# Mutating a nanobody against an Ignicoccus hospitalis PqqD family protein

The starting design was a 124-residue nanobody (VHH), numbered sequentially here, and its target was a PqqD family protein from Ignicoccus hospitalis.

Target: MRRTGDKMIASGRVILRRRDGVVVEANGKKFLMGYGAYLVWQSFLEGSTPEEVIAQAVALSGMRREEVESLILPLIDEMLSKGLLRH

Starting nanobody: QVQLQESGGGLVQAGGSLKLSCTASGLDSSIKNMGWFRQIARKKREFVASILIVNSATNYLDSVKGRFIISRDDAKNTLYLQMNSLKPEDTAVYYCAASKSFFINLDAPDADYWGQGTQVTVSS

Here is the predicted structure of the unmutated complex.
Amino acid sequence: MRRTGDKMIASGRVILRRRDGVVVEANGKKFLMGYGAYLVWQSFLEGSTPEEVIAQAVALSGMRREEVESLILPLIDEMLSKGLLRH
Amino acid sequence: QVQLQESGGGLVQAGGSLKLSCTASGLDSSIKNMGWFRQIARKKREFVASILIVNSATNYLDSVKGRFIISRDDAKNTLYLQMNSLKPEDTAVYYCAASKSFFINLDAPDADYWGQGTQVTVSS
Repeated sequence: MRRTGDKMIASGRVILRRRDGVVVEANGKKFLMGYGAYLVWQSFLEGSTPEEVIAQAVALSGMRREEVESLILPLIDEMLSKGLLRH
Repeated sequence: QVQLQESGGGLVQAGGSLKLSCTASGLDSSIKNMGWFRQIARKKREFVASILIVNSATNYLDSVKGRFIISRDDAKNTLYLQMNSLKPEDTAVYYCAASKSFFINLDAPDADYWGQGTQVTVSS
């Protein structure tokens, strides 16, 4: 079970911004991500919970919450595994 | 599982064009990205271009941007790389790749599936 209420913080640093995405370095590796993924990562810079980030994305996009969750939760899981997010 | 097969490589003069194809089988919802990498002799395999499956967003190596175009067939199963204004430094083995990751690791290729590669040779 995912802990959507657990606080997470972005880890890593922006190396380069491009027209089509952002390069972020974490754990000595450079990851190119699209701006959609970058905005999710950026939402954790000062600490947040997945629940708060999902709620904000629902409010801004007007999409159904289930649709937003299906996009953002797998993305958050990968960011944790790559060291782009931490608890 | 996922299998990838490239075609369309060959010998071409500088300034010429080639179109690479990659036929894929066994794709499922776990695949987030597809793309092309290349290996120039005695160098590490390098990222060339990618397309995100969810929204078709594309990314390119800076040195090929404006010259190369990645695309997918709407019927799916085929990835293309249109290579225009080819230069001798584009000479490489080109690999089709598929990844479960939303991200591209620029320091090392970490795609989950690779094709066998197709040789592109650009003569002066």

All structures and binding outcomes here were computed; none was measured.

CDR3 supplied most of the interface. Its F102 and F103 lay against a target helix, while I104 and L106 made backbone hydrogen bonds to a target strand at L32 and K30. In the nanobody framework, Y60, D62 and K65 reached the target loop containing R18 and D20.

Each variant was built on and compared with the baseline, the best design up to that point.

## L106→S

Nanobody L106 packed against target V23 and L32 and paired its backbone with K30. Serine greatly underperformed in silico, yielding no reliable pose. It could in principle make the same backbone bond, so the likely loss was leucine's nonpolar bulk.

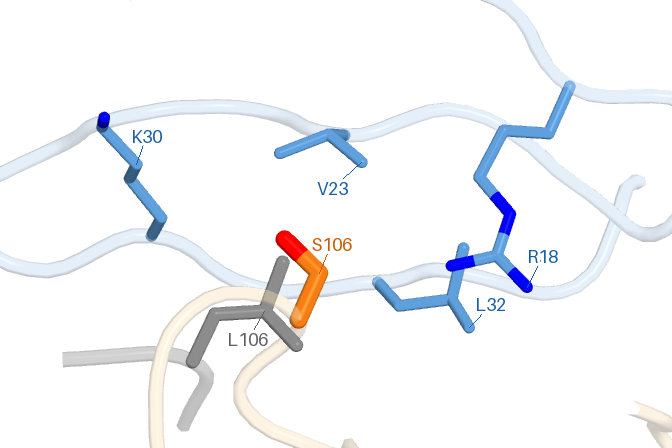
L106→S near target V23, K30 and L32, with the old side chain gray, the new one orange and target residues blue. Throughout, dashed lines are the polar contacts of just the one model drawn; the text follows the consensus of the predictions, so the two can differ.

## S101→K and I104→Y

In CDR3, S101 hydrogen-bonded to target E78, and I104 met target L32 through both backbone and side chain. The pair was predicted to be severely damaging, with no trustworthy complex. Either larger residue might have crowded the interface.

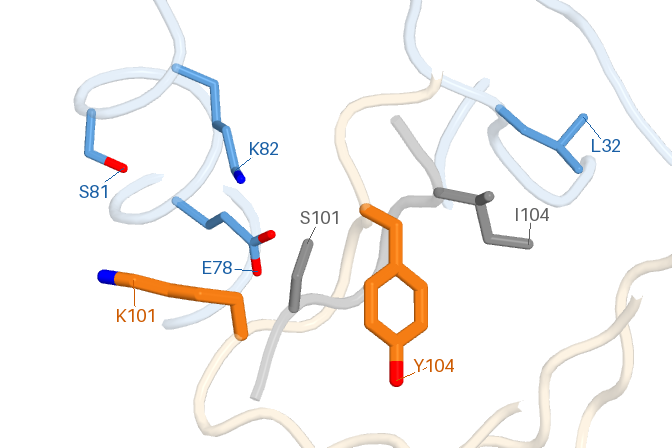
S101→K and I104→Y with target L32, E78 and K82.

## K32→R and T58→F

The nanobody's K32, in CDR1, had no consistent target contact, and T58, in CDR2, only grazed target D20. This variant far outperformed the baseline in silico and replaced it.

R32 still lacked a steady partner, but F58 made a backbone hydrogen bond to target R18. Nanobody L52 now met target M33, while N55 and A57 reached D20. The framework lost its bond from Y60 and its salt bridges from D62 and K65. A shift toward CDR2 contacts may explain the gain, though neither mutation was tested alone.

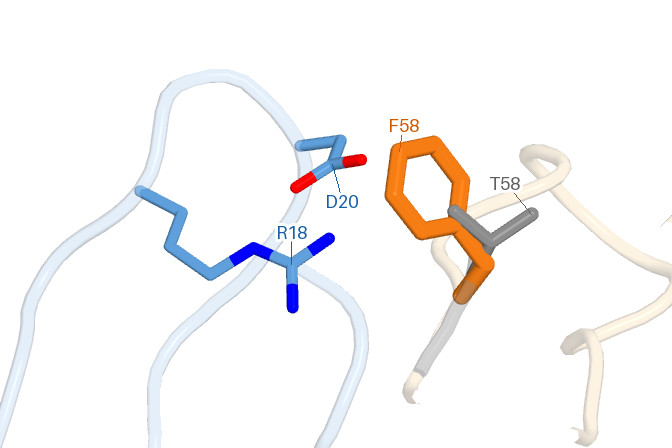
T58→F beside target R18 and D20, with the old binder laid onto the new pose.

## D107→E

CDR3's D107 rested against target K29 and K30, forming a salt bridge and a hydrogen bond to K30's backbone. Glutamate was predicted to diminish binding sharply and gave no dependable pose. Since the charge was preserved, aspartate's shorter reach probably mattered.

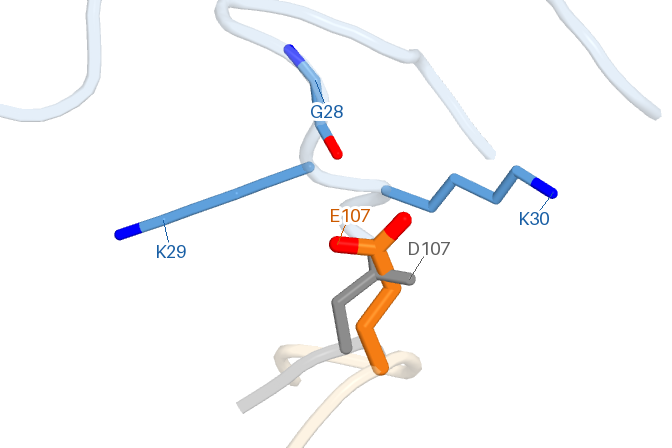
D107→E next to target G28, K29 and K30.

## S56→G and N105→S

S56 in CDR2 had no stable contact, while N105 in CDR3 leaned on target F31. Together the mutations were predicted to be advantageous, and both were kept. S105 retained the F31 contact and G56 just brushed target D20, differences too small to explain the gain.

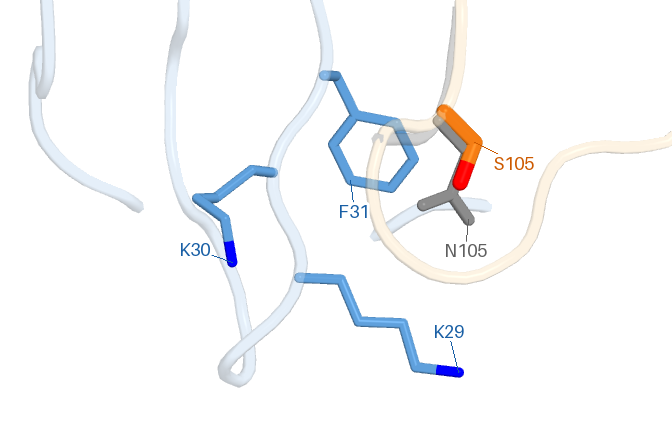
N105→S alongside target K29, K30 and F31.

## A57→S and F102→W

Nanobody A57 touched target D20. F102 covered target P74 and L75, its backbone bonded to E78. The variant underperformed by a wide margin in silico.

S57 lost D20, and W102 lost P74 while keeping its other partners. The nanobody's L52, N55 and F58 also let go, although N59, Y60 and D110 gained contacts. Either mutation could have unseated CDR2.

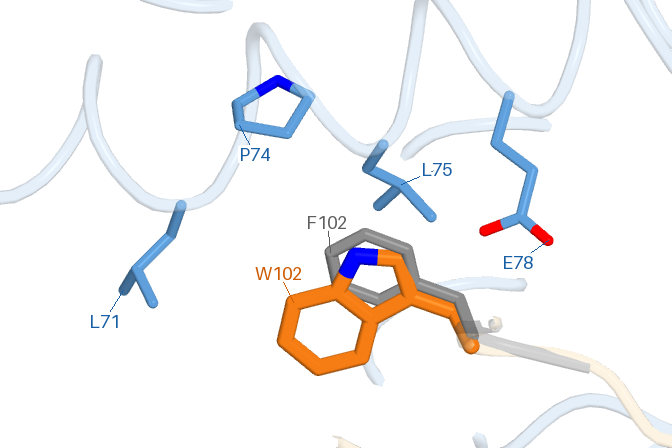
F102→W against target L71, P74, L75 and E78.

## I104→F

Nanobody I104 sat against target L32, with their backbones hydrogen-bonded. Phenylalanine was predicted to be highly damaging, and no convincing pose emerged. As with the earlier tyrosine, an aromatic ring may have been too bulky for the backbones to pair.

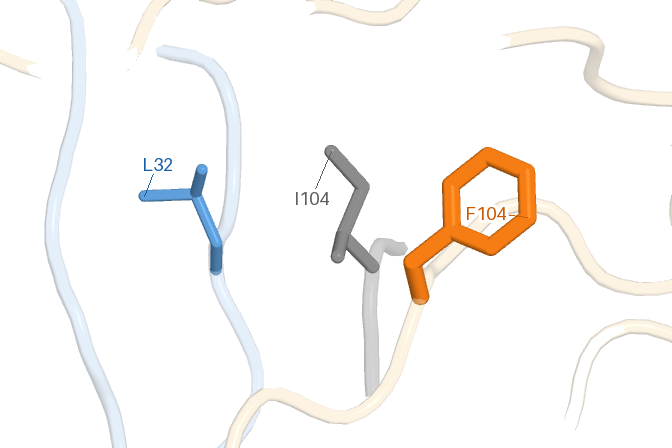
I104→F beside target L32.

## L52→I and S101→L

The nanobody's L52 contacted target M33, and S101 bonded to target E78. Changing both was predicted to diminish binding greatly.

I52 met target L32 instead, and L101 touched E78 without a hydrogen bond. New polar contacts from nanobody N59, F103 and D110 apparently did not compensate. Either lost interaction could have been responsible.

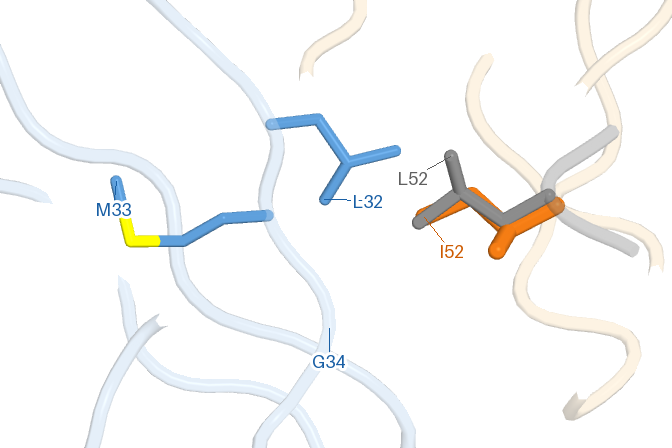
L52→I near target L32, M33 and G34.

## D107→L

Nanobody D107 lay by target K29 and held K30 through a salt bridge and a hydrogen bond. In silico, leucine badly underperformed, leaving no credible pose. Its side chain can make neither bond. Taken with the glutamate result, this suggested that both charge and length mattered.

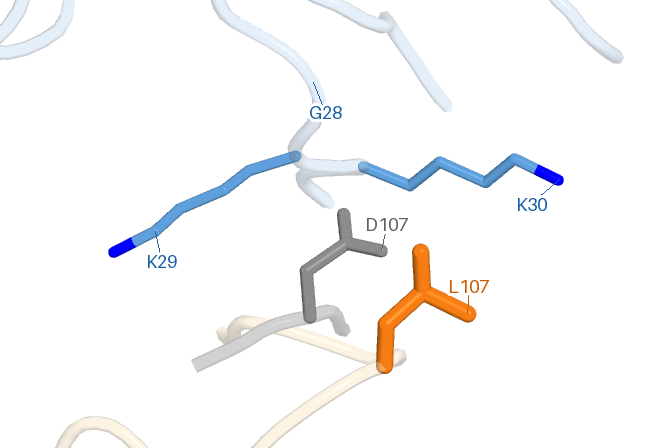
D107→L with target G28, K29 and K30.

## L106→Q

In this baseline, nanobody L106 contacted target V23 and K30, still paired with K30's backbone. The prediction for glutamine was heavily diminished binding, without a reliable complex. Glutamine is much nearer leucine's size than serine is, so the site probably needed nonpolar character.

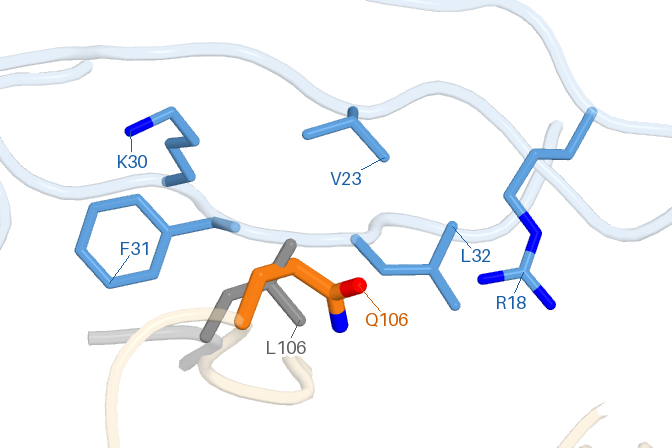
L106→Q among target R18, V23, K30, F31 and L32.

## A57→V

The methyl-bearing A57 of CDR2 rested on target D20. Valine was predicted to boost binding, and this variant became the baseline.

V57 kept D20 and also reached target L32, although nanobody N55 lost its bond to D20's backbone. The two extra carbons probably paid off by covering more of that nonpolar leucine.

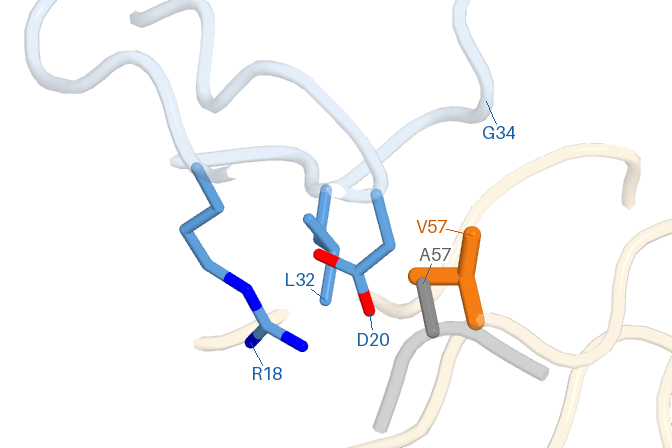
A57→V with target R18, D20, L32 and G34.

## R32→W and F103→Y

Nanobody R32 skimmed target P74, whereas F103 nestled among target F31, M33, L75, E78, M79, K82 and L84. The combination was predicted to be very damaging and produced no dependable pose. A bulky CDR1 residue or a hydroxyl in that largely nonpolar pocket could each have been the cause.

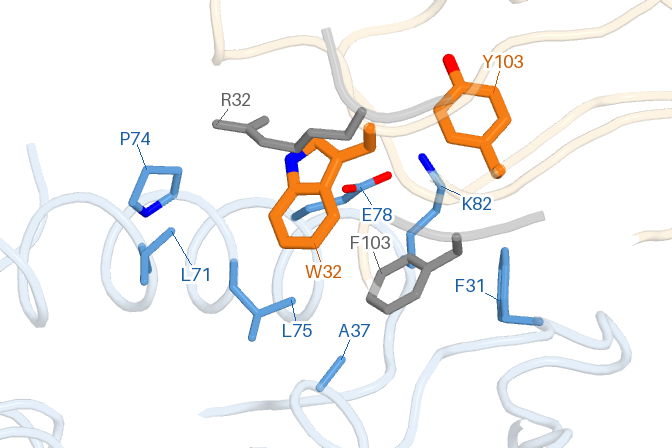
R32→W and F103→Y near target F31, P74, L75 and E78, with the variant laid onto the earlier design's pose.

## S101→D and I104→T

Nanobody S101 bonded to target E78, and I104 lay along target L32. This variant strongly underperformed in silico, with no convincing placement. Aspartate may have repelled E78, and threonine offered L32 less nonpolar surface, but their effects could not be separated.

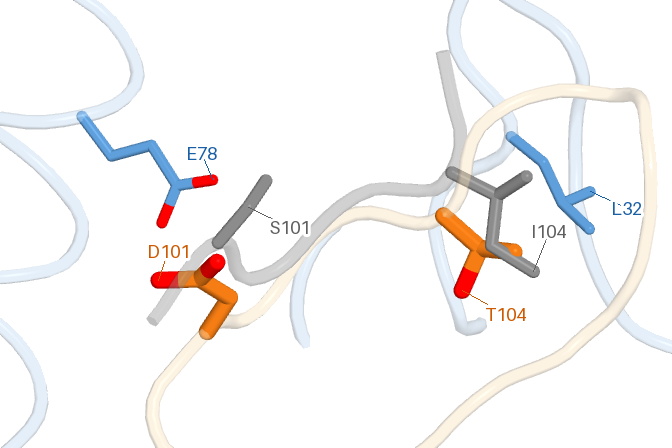
S101→D and I104→T beside target E78 and L32.

## L52→K

L52 in CDR2 pressed against target M33. Lysine was predicted to diminish binding substantially.

K52 found no steady partner, and nanobody V57 and F58 lost their contacts, despite gains at N59, F102 and D110. Like isoleucine earlier, lysine missed M33, suggesting that leucine's fit there helped seat CDR2.

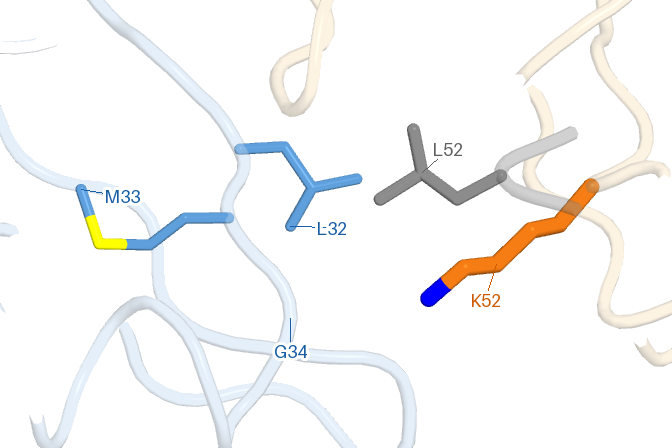
L52→K near target L32, M33 and G34.

## I104→V

Nanobody I104 had both side-chain and backbone contact with target L32. Valine, one carbon smaller, was predicted to be strongly damaging.

V104 kept both interactions and nanobody N59 gained L32, but L52 lost target M33. The contacts only partly explain so large a drop. With larger and smaller replacements both faring poorly, a close fit seemed necessary.

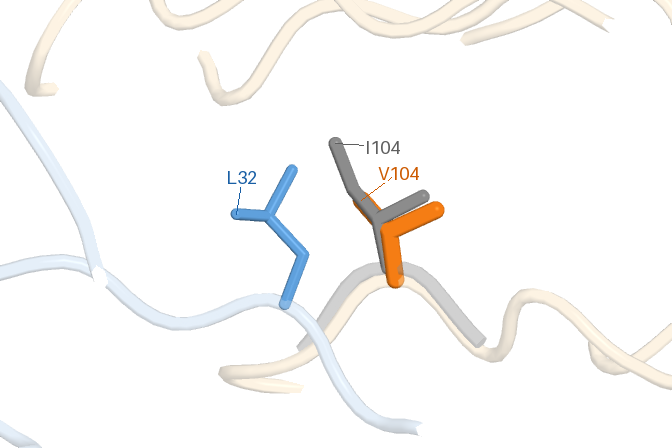
I104→V against target L32.

## F103→Y

Nanobody F103 filled the pocket between the target's F31/M33 strand and L75/M79 helix. Tyrosine alone underperformed drastically in silico and gave no trustworthy pose. Its hydroxyl probably lacked room or a bonding partner, which would also suffice to explain the earlier result with R32→W.

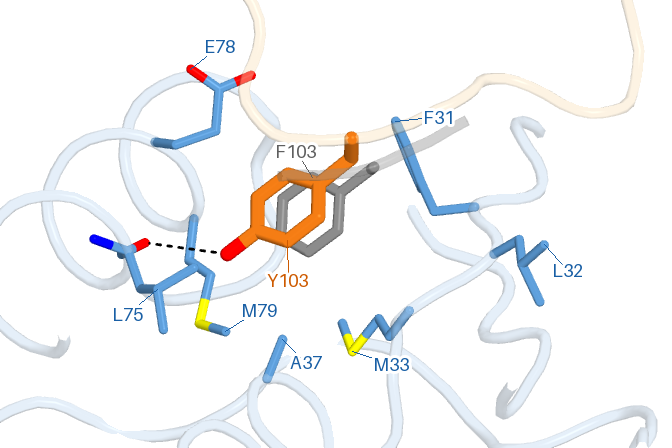
F103→Y amid target F31, M33, L75 and M79.

## The resulting design

The best design was the A57→V variant, which also carried K32→R, T58→F, S56→G and N105→S. It far outperformed the start in silico, with a confidently predicted interface.

Final nanobody: QVQLQESGGGLVQAGGSLKLSCTASGLDSSIRNMGWFRQIARKKREFVASILIVNGVFNYLDSVKGRFIISRDDAKNTLYLQMNSLKPEDTAVYYCAASKSFFISLDAPDADYWGQGTQVTVSS

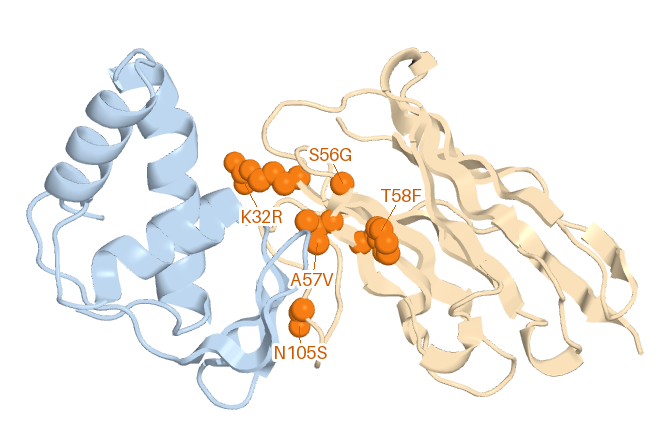
The final complex, with the target pale blue, the binder pale orange and side chains that differ from the start as orange spheres.

## What this target wants

The predictions favored a CDR3 that paired with the target strand and filled the adjacent pocket. That meant phenylalanine at nanobody position 103, isoleucine at 104 against target L32, leucine at 106 against V23, and a short acidic aspartate at 107 for K30. S101 and F102 held the target helix, though both were changed only alongside other mutations.

In CDR2, the models favored leucine at 52 against target M33 and valine at 57 across D20 and L32. F58, whose backbone bonded to target R18, arrived with R32 in the largest predicted gain.

The predictions argued against polar residues at 106, lysine at 52 and even conservative changes at 103, 104 and 107. One added hydroxyl, or one carbon more or less, was enough for a large computed loss in that core.